The starting design is a 65-residue minibinder set against a tail assembly chaperone.

Target sequence: MQHFIFNIDMTDGTEHRNVAATIADQVAFSTTRARHKWPTMQDDPLLFQNFLAFSALRRTGAFAGGWDDFAAQALAVELVEAADVDPTVPTTTAV

Starting binder: MNVKRVMHRFVSTRDLERYAGDPERIRRIFIRNVRADGEVGERTKRALIRQARFLVTLYLWIENN

Folding the sequences together gives this model.
């Protein structure tokens, strides 16, 4: 089962590292896409990526706003390459 | 921008099939061919290179489902 891990930078300087998007976030995208008639993940992969990041942050409590708030405040969303991930667990994770 | 269209612009169908089990190989080929492209502007090239891992991962996931 494919899972996605993201690094996210916010316009206010907040950084979210190693944010795991789960099946729940994929289901949330599917439900939201159907309701709002958004493009599929095939037709707009960056929307899919950004929504997964948003949904994961909302689900874990790291972001409290809605999608429009996230879309306005997100500076960058980037998929973490598994081979580039430091095997040492980040010790500076501010939770 | 459709993920299949982007992938096939910069990676041949043969390479996508041959290296389907090696997404890092596909990513390297994708980046090489984006850099070598004569028509796409520098801003677009940087964006494609930054997003290469996600685009390859998503392409392979979609094609396997």
């Amino acid at each position: 089962m494919q899972h996605f891990i993201f690094n996210i930078d916010m316009t206010d300087g907040t950084e979210h590292r190693n944010v795991a998007a789960t099946i729940a976030d994929q289901v949330a995208f599917s439900t939201t896409r159907a309701r709002h008639k958004w493009p599929t993940m095939q037709d707009d992969p960056l929307l899919f990526q950004n929504f997964l990041a948003f949904s994961a942050l909302r689900r874990t409590g790291a972001f409290a706003g809605g999608w429009d708030d996230f879309a306005a405040q997100a500076l960058a969303v980037e998929l973490v390459e598994a081979a580039d991930v430091d095997p040492t667990v980040p010790t500076t994770t501010a939770v | 921008m459709n993920v299949k269209r982007v992938m096939h612009r910069f990676v041949s169908t043969r390479d996508l099939e041959r290296y389907a089990g090696d997404p890092e190989r596909i990513r390297r080929i994708f980046i090489r061919n984006v850099r070598a492209d004569g028509e796409v502007g520098e801003r677009t090239k940087r964006a494609l290179i930054r997003q290469a891992r996600f685009l390859v991962t998503l392409y392979l996931w979609i094609e396997n489902n």

Every structure and binding outcome here is a prediction, with no experimental measurement behind it.

The binder meets the target mainly through helix 4. Its Phe54, Leu58 and Trp61 cover a largely nonpolar surface that includes target Phe4, Phe6, Met41, Pro45, Phe48 and Leu79. Binder Gln51 and Arg53 lie alongside, while Asn2 and Val3 reach the target loop carrying Gln42 and Asp43. Each mutation is made in the best binder so far, called the reference, and the mutant is compared with it.

Problem. Binder Val3, in helix 1, rests against target Gln42 and Pro45 and shares a backbone hydrogen bond with Gln42. Would the V3I mutant be expected to bind less well than the starting design?

Solution. No, better binding is predicted, and V3I becomes the reference. Ile3 keeps the same contacts, so its extra carbon may simply fill the space more snugly.

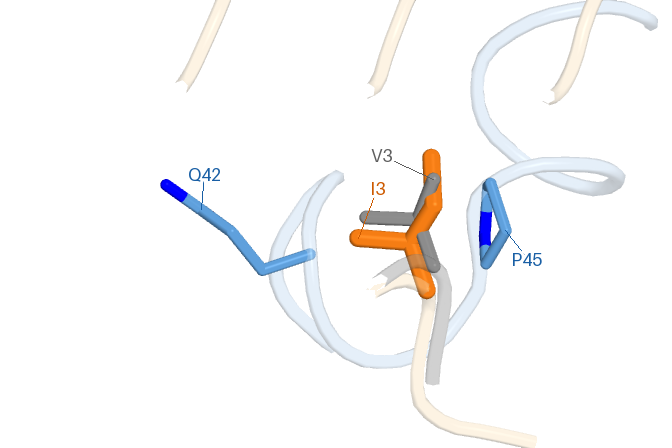
V3I is shown with the old side chain in gray, the new one in orange, and target Gln42 and Pro45 in blue. These views use one predicted model apiece and draw its polar contacts as dashes; the description keeps to bonds found in a majority of the models.

Problem. Binder Thr57, in helix 4, touches target Met1 and Leu79. Is the binder predicted to bind better with T57N?

Solution. No, about the same, so threonine stays. Asn57 retains only Leu79, and binder Asn2 loses its hydrogen bond to the target's Gln42 backbone. Neither lost contact seems essential.

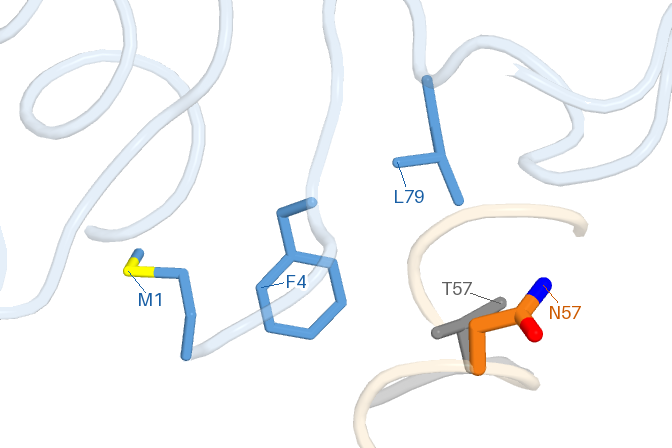
T57N is shown with target Met1, Phe4 and Leu79.

Problem. Binder Gln51, in helix 4, leans on target Leu46 and hydrogen-bonds to Gln49 and the Val77 backbone. Is predicted binding enhanced by Q51I?

Solution. No, it is essentially unaltered, and the reference stands. Ile51 keeps Leu46 but forfeits both hydrogen bonds, and binder Asn2 loses its bond to target Gln42. Nonpolar contact with the leucine may offset these losses.

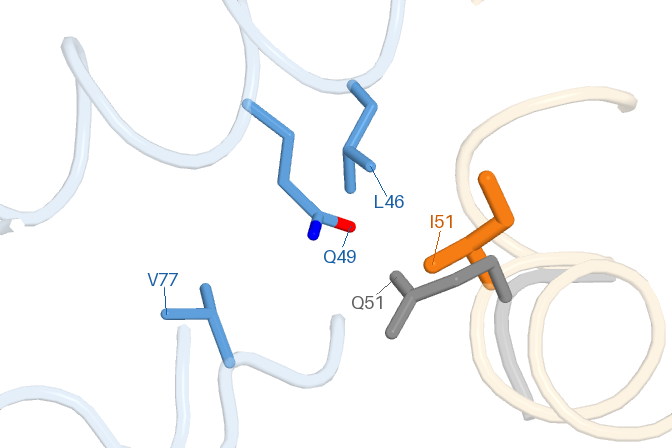
Q51I appears beside target Leu46, Gln49 and Val77.

Problem. Binder Arg53, in helix 4, lies along target Leu79 and forms a salt bridge with Glu81. Is R53I bad news for predicted binding?

Solution. Yes, it is bad news, and arginine stays. Ile53 still meets Leu79 but cannot pair with the glutamate, and binder Phe54 loses touch with target Phe6 and Phe48. Both the missing charge and the looser packing next door could contribute.

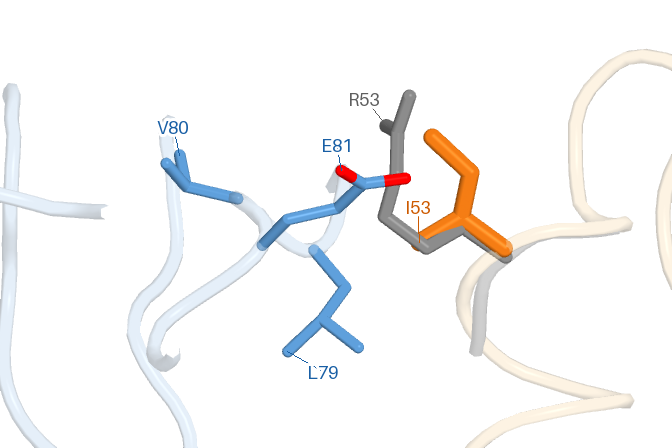
R53I is drawn with target Leu79, Val80 and Glu81.

Problem. Binder Leu58, in helix 4, nestles against target Pro45 and Phe48. If L58Y is introduced, does computed binding go down?

Solution. Yes, it drops sharply, and the mutant is set aside. It cannot be placed reliably on the target, so its contacts are unknown. Tyrosine's ring and hydroxyl are probably too bulky or too polar for this space.

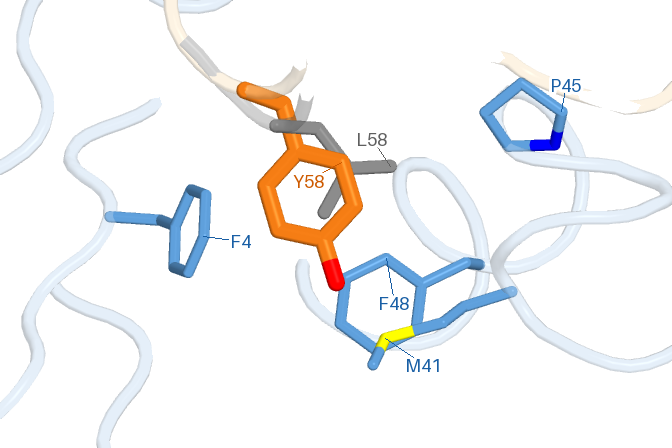
L58Y is shown with target Phe4, Met41, Pro45 and Phe48.

Problem. Binder Phe54, in helix 4, sits among target Phe4, Phe6, Pro45, Phe48, Gln49 and Leu79. Would F54S be expected to make binding worse or better?

Solution. Far worse, so phenylalanine stays. No dependable bound arrangement emerges. A small, polar serine would presumably leave this hydrophobic pocket largely empty.

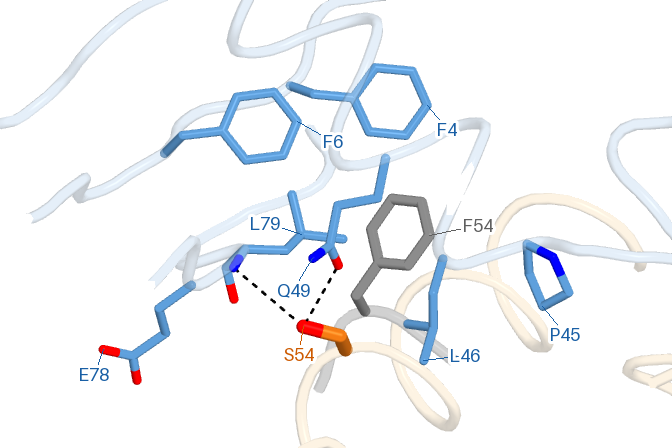
F54S appears among target residues including Phe4, Phe6, Pro45 and Leu79.

Problem. Binder Gln51 still contacts target Leu46, with hydrogen bonds to Gln49 and the Val77 backbone. Would the Q51N mutant be expected to bind less well than the reference?

Solution. No, better binding is expected, and the reference becomes V3I/Q51N. Asn51 keeps Leu46 and the Gln49 bond but gives up Val77. The contacts do not explain the gain, though a shorter amide may have less freedom to lose on binding.

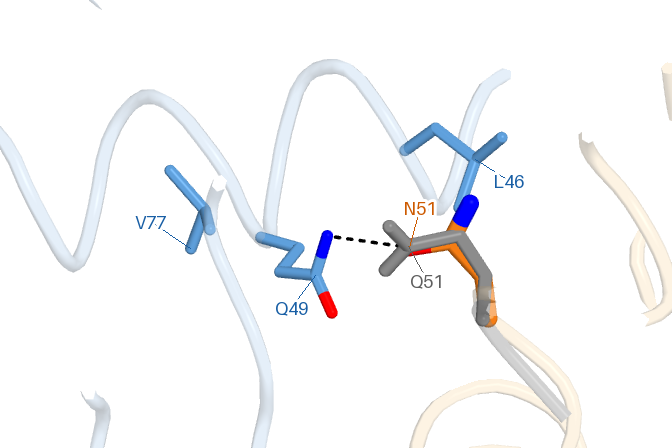
Q51N is drawn beside target Leu46, Gln49 and Val77.

Problem. Binder Ile62, late in helix 4, rests on target Gln42. Is the binder predicted to bind better with I62S?

Solution. No, worse, and isoleucine is retained. Ser62 only grazes Gln42, and binder Trp61 loses contact with target Phe4. The larger nonpolar side chain may help seat this end of the helix.

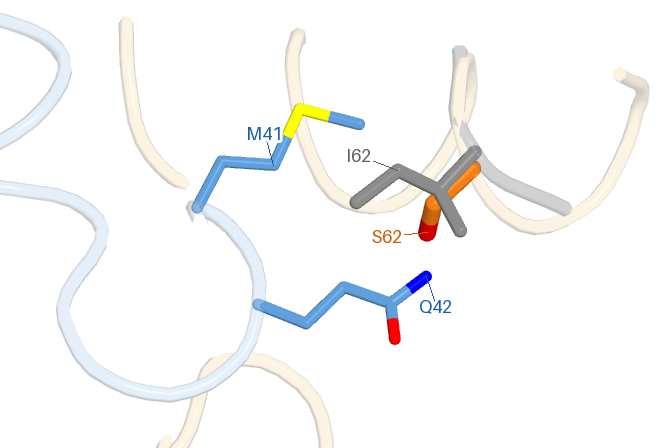
I62S is shown with target Met41 and Gln42.

Problem. Binder Phe54 occupies the pocket formed by target Phe4, Phe6, Pro45, Phe48, Gln49 and Leu79. Is modelled binding enhanced by F54Q?

Solution. No, it is greatly diminished, and the reference is unchanged. The mutant yields no trustworthy complex. Glutamine is longer than serine, but its polar amide is probably a poor substitute for a ring among hydrophobic neighbours.

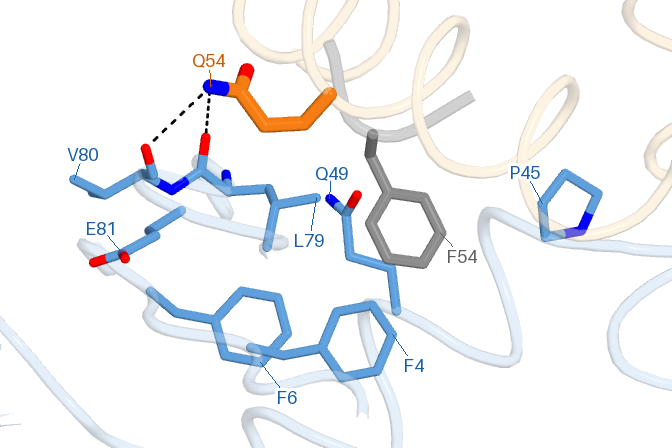
F54Q appears with target residues including Phe4, Phe6, Gln49 and Leu79.

Problem. In the present reference, binder Arg53 touches target Leu79, with no steady salt bridge to Glu81. Is R53K bad news for predicted binding?

Solution. No, it is good news, and the reference becomes V3I/Q51N/R53K. Lys53 keeps Leu79 and adds a hydrogen bond to the target's Val80 backbone. Lysine preserves the positive charge, and its reach seems better matched to this strand.

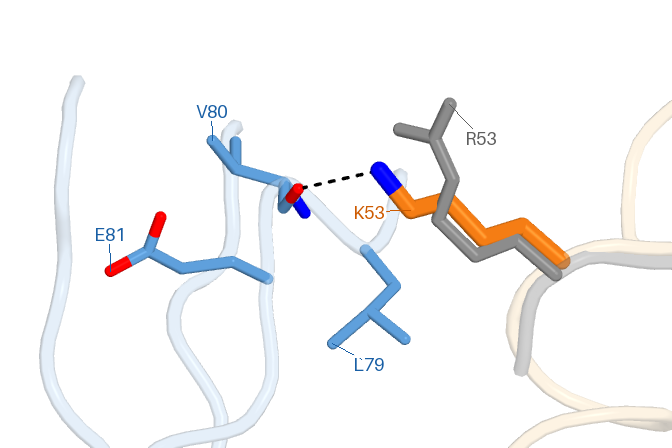
R53K is shown beside target Leu79, Val80 and Glu81.

Problem. Binder Leu55, in helix 4, lies against target Pro45 and Leu46. If L55F is introduced, does computed binding go down?

Solution. No, it holds steady, and leucine stays. Phe55 meets the same residues, suggesting that there is room for a ring but little more for it to grip.

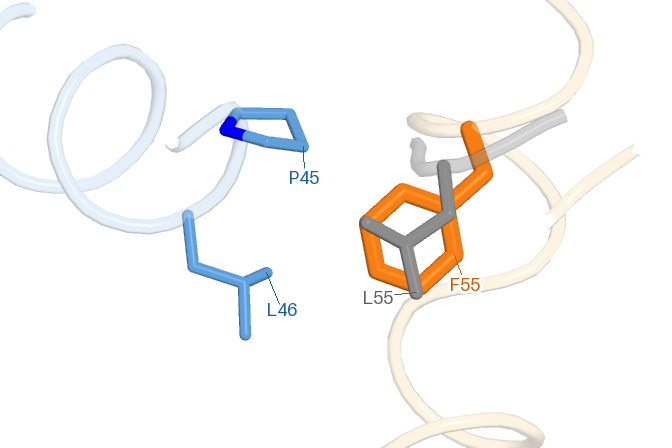
L55F is drawn with target Pro45 and Leu46.

Problem. Binder Lys53 contacts target Leu79 and hydrogen-bonds to the Val80 backbone. Would K53E be expected to make binding worse or better?

Solution. Much worse, so lysine remains. Glu53 still touches Leu79, but the hydrogen bond is gone. A carboxylate cannot donate to a backbone carbonyl, and it may also be repelled by target Glu81.

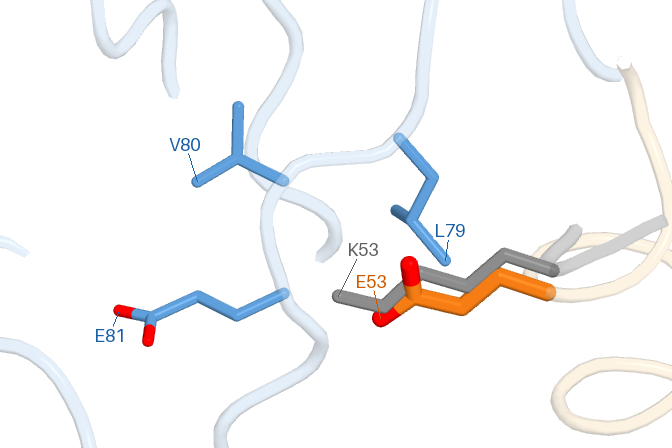
K53E appears with target Leu79, Val80 and Glu81.

Problem. Binder Ala47, in helix 4, makes no lasting contact with the target. Would the A47V mutant be expected to bind less well than the reference?

Solution. No, it is predicted to bind better, and A47V joins the reference. Val47 just brushes target Leu46. It may extend the nonpolar edge of the interface, although so light a touch is an incomplete explanation.

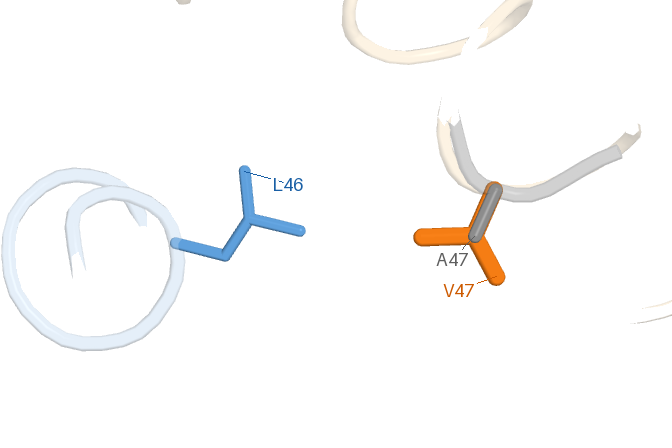
A47V is shown near target Leu46.

Problem. Binder Thr44, earlier in helix 4, has no consistent partner on the target. Is the binder predicted to bind better with T44E?

Solution. No, about the same, and threonine stays. Glu44 finds no partner either, so the new charge is probably too distant to matter.

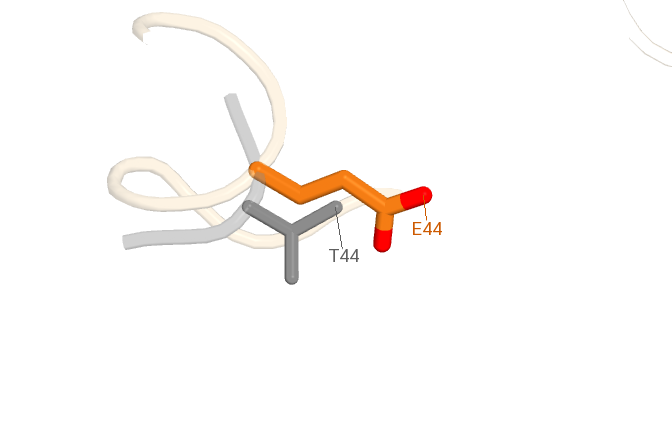
T44E is shown with no target residue close enough to draw.

Problem. Binder Phe54 continues to touch target Phe4, Phe6 and Phe48, along with Pro45, Gln49 and Leu79. Is predicted binding enhanced by F54L?

Solution. No, it is diminished, and phenylalanine is kept. Leu54 holds Pro45, Gln49 and Leu79 but misses the aromatic rings. Binder Asn51 also loses its bond to Gln49, and Lys53 its contact with Leu79. Binder Leu58 gains target Phe4 and Met41, and binder Ile62 gains Met41, apparently without making up the difference. Leucine seems suitably hydrophobic but too small.

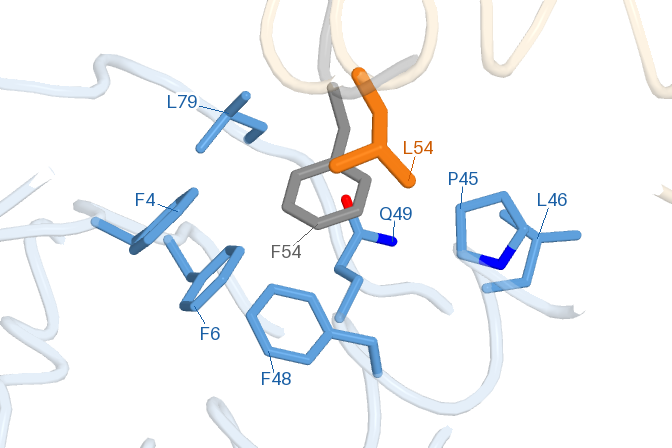
F54L is drawn among target residues including Phe4, Phe6, Pro45 and Phe48.

Problem. Binder Lys53 still lies along target Leu79 and bonds to the Val80 backbone. Is K53V bad news for modelled binding?

Solution. Yes, very bad news, and lysine stays. Val53 touches target Leu79 and Glu81 but makes no hydrogen bond. Glu81 gains a salt bridge with binder Arg27 while coming close to the like-charged binder Glu24, and binder Ile62 picks up target Met41. As with isoleucine, nonpolar contact seems unable to replace a long, positive hydrogen-bond donor.

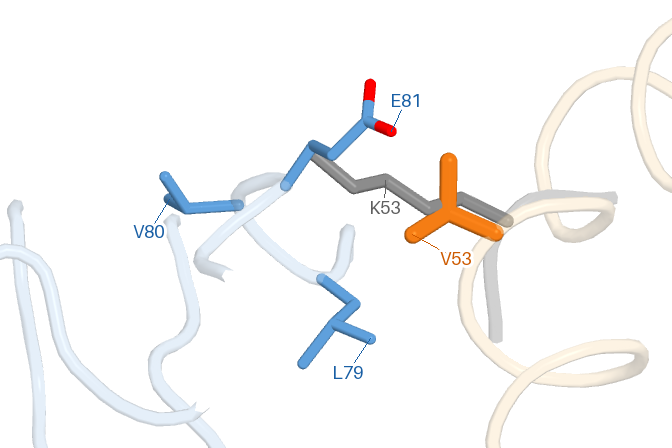
K53V appears beside target Leu79, Val80 and Glu81.

Problem. Binder Ile3 touches target Gln42 and Pro45 and shares a backbone hydrogen bond with Gln42. If I3L is introduced, does computed binding go down?

Solution. No, it holds steady, and isoleucine remains. Leu3 preserves those contacts, while binder Ile62 gains target Met41 and binder Trp61 loses target Phe48. The two isomers, each larger than valine, probably fill the site comparably.

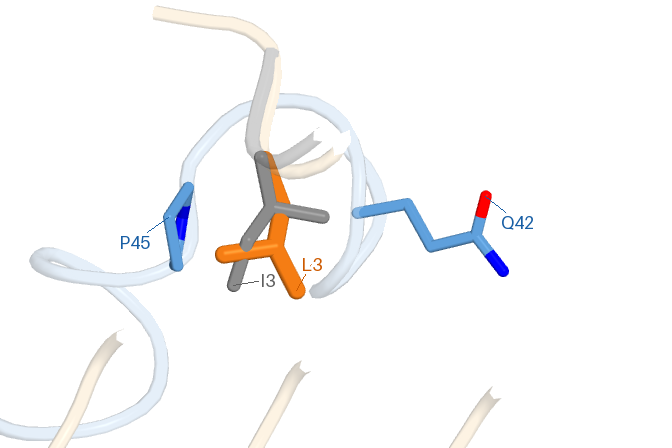
I3L is shown with target Gln42 and Pro45.

Problem. Binder Trp61, in helix 4, spreads across target Gln2, Phe4, Met41 and Phe48. Would W61N be expected to make binding worse or better?

Solution. Worse, so tryptophan stays. Asn61 makes only glancing contact with target Met1 and Phe4. A small amide presumably cannot cover the broad surface beneath the indole ring.

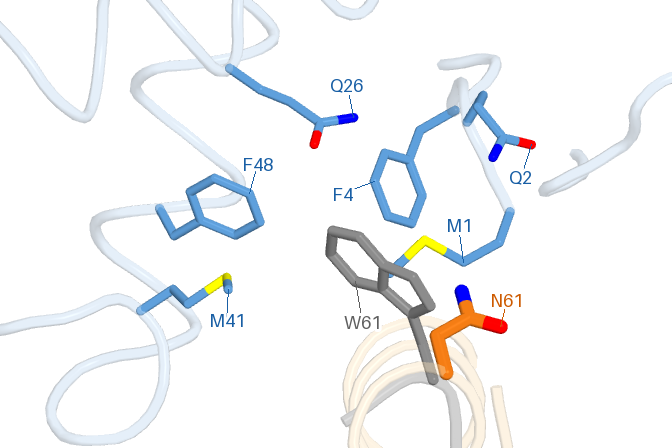
W61N is drawn with target Met1, Gln2, Phe4, Gln26, Met41 and Phe48.

Problem. Binder Leu58 remains tucked against target Pro45 and Phe48. Would the L58K mutant be expected to bind less well than the reference?

Solution. Yes, far weaker binding is predicted, and leucine is kept. The mutant's placement is too uncertain to assign contacts. Burying a charge against nonpolar residues is probably costly, and together with the tyrosine result this suggests a need for a compact hydrophobic side chain.

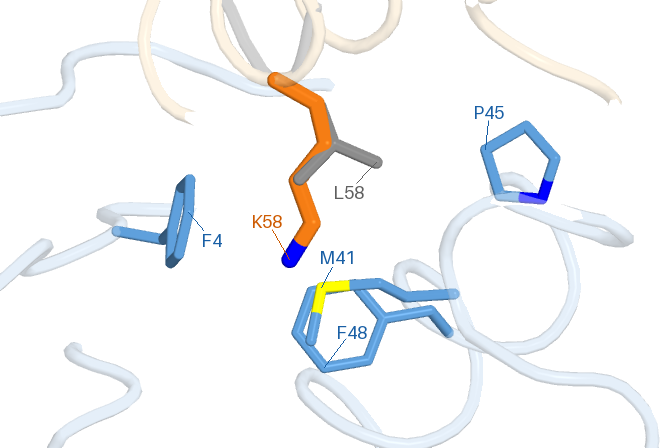
L58K is laid onto the reference's pose, with target Phe4, Met41, Pro45 and Phe48.

The best design in the series is V3I/A47V/Q51N/R53K. It is predicted to bind far better than the start, with a confidently modelled interface.

Final binder: MNIKRVMHRFVSTRDLERYAGDPERIRRIFIRNVRADGEVGERTKRVLIRNAKFLVTLYLWIENN

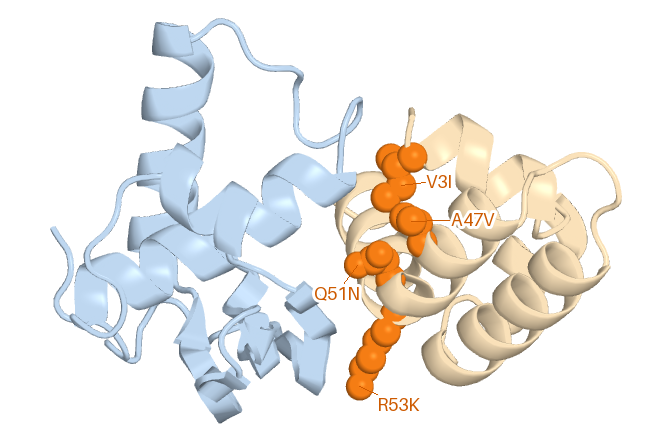
The final complex has the target in pale blue, the binder in pale orange, and side chains that differ from the start as orange spheres.

Against this target, the predictions favor a hydrophobic helix face built on binder Phe54, Leu58 and Trp61. Position 54 does best with its aromatic ring: leucine falls short, and serine and glutamine fall far shorter. Position 58 strongly prefers leucine to a bulky tyrosine or a charged lysine. Trp61 and Ile62 both do better than small polar replacements.

Around that core, the predictions favor a long, positive side chain at binder position 53, especially lysine reaching the target's Val80 backbone. Acidic or branched nonpolar residues are best avoided there. They also favor isoleucine or leucine at position 3 against target Gln42 and Pro45, asparagine at 51 beside target Gln49, and valine at 47 near target Leu46. Binder positions 44, 55 and 57 each tolerate the one substitution tried, without gaining from it.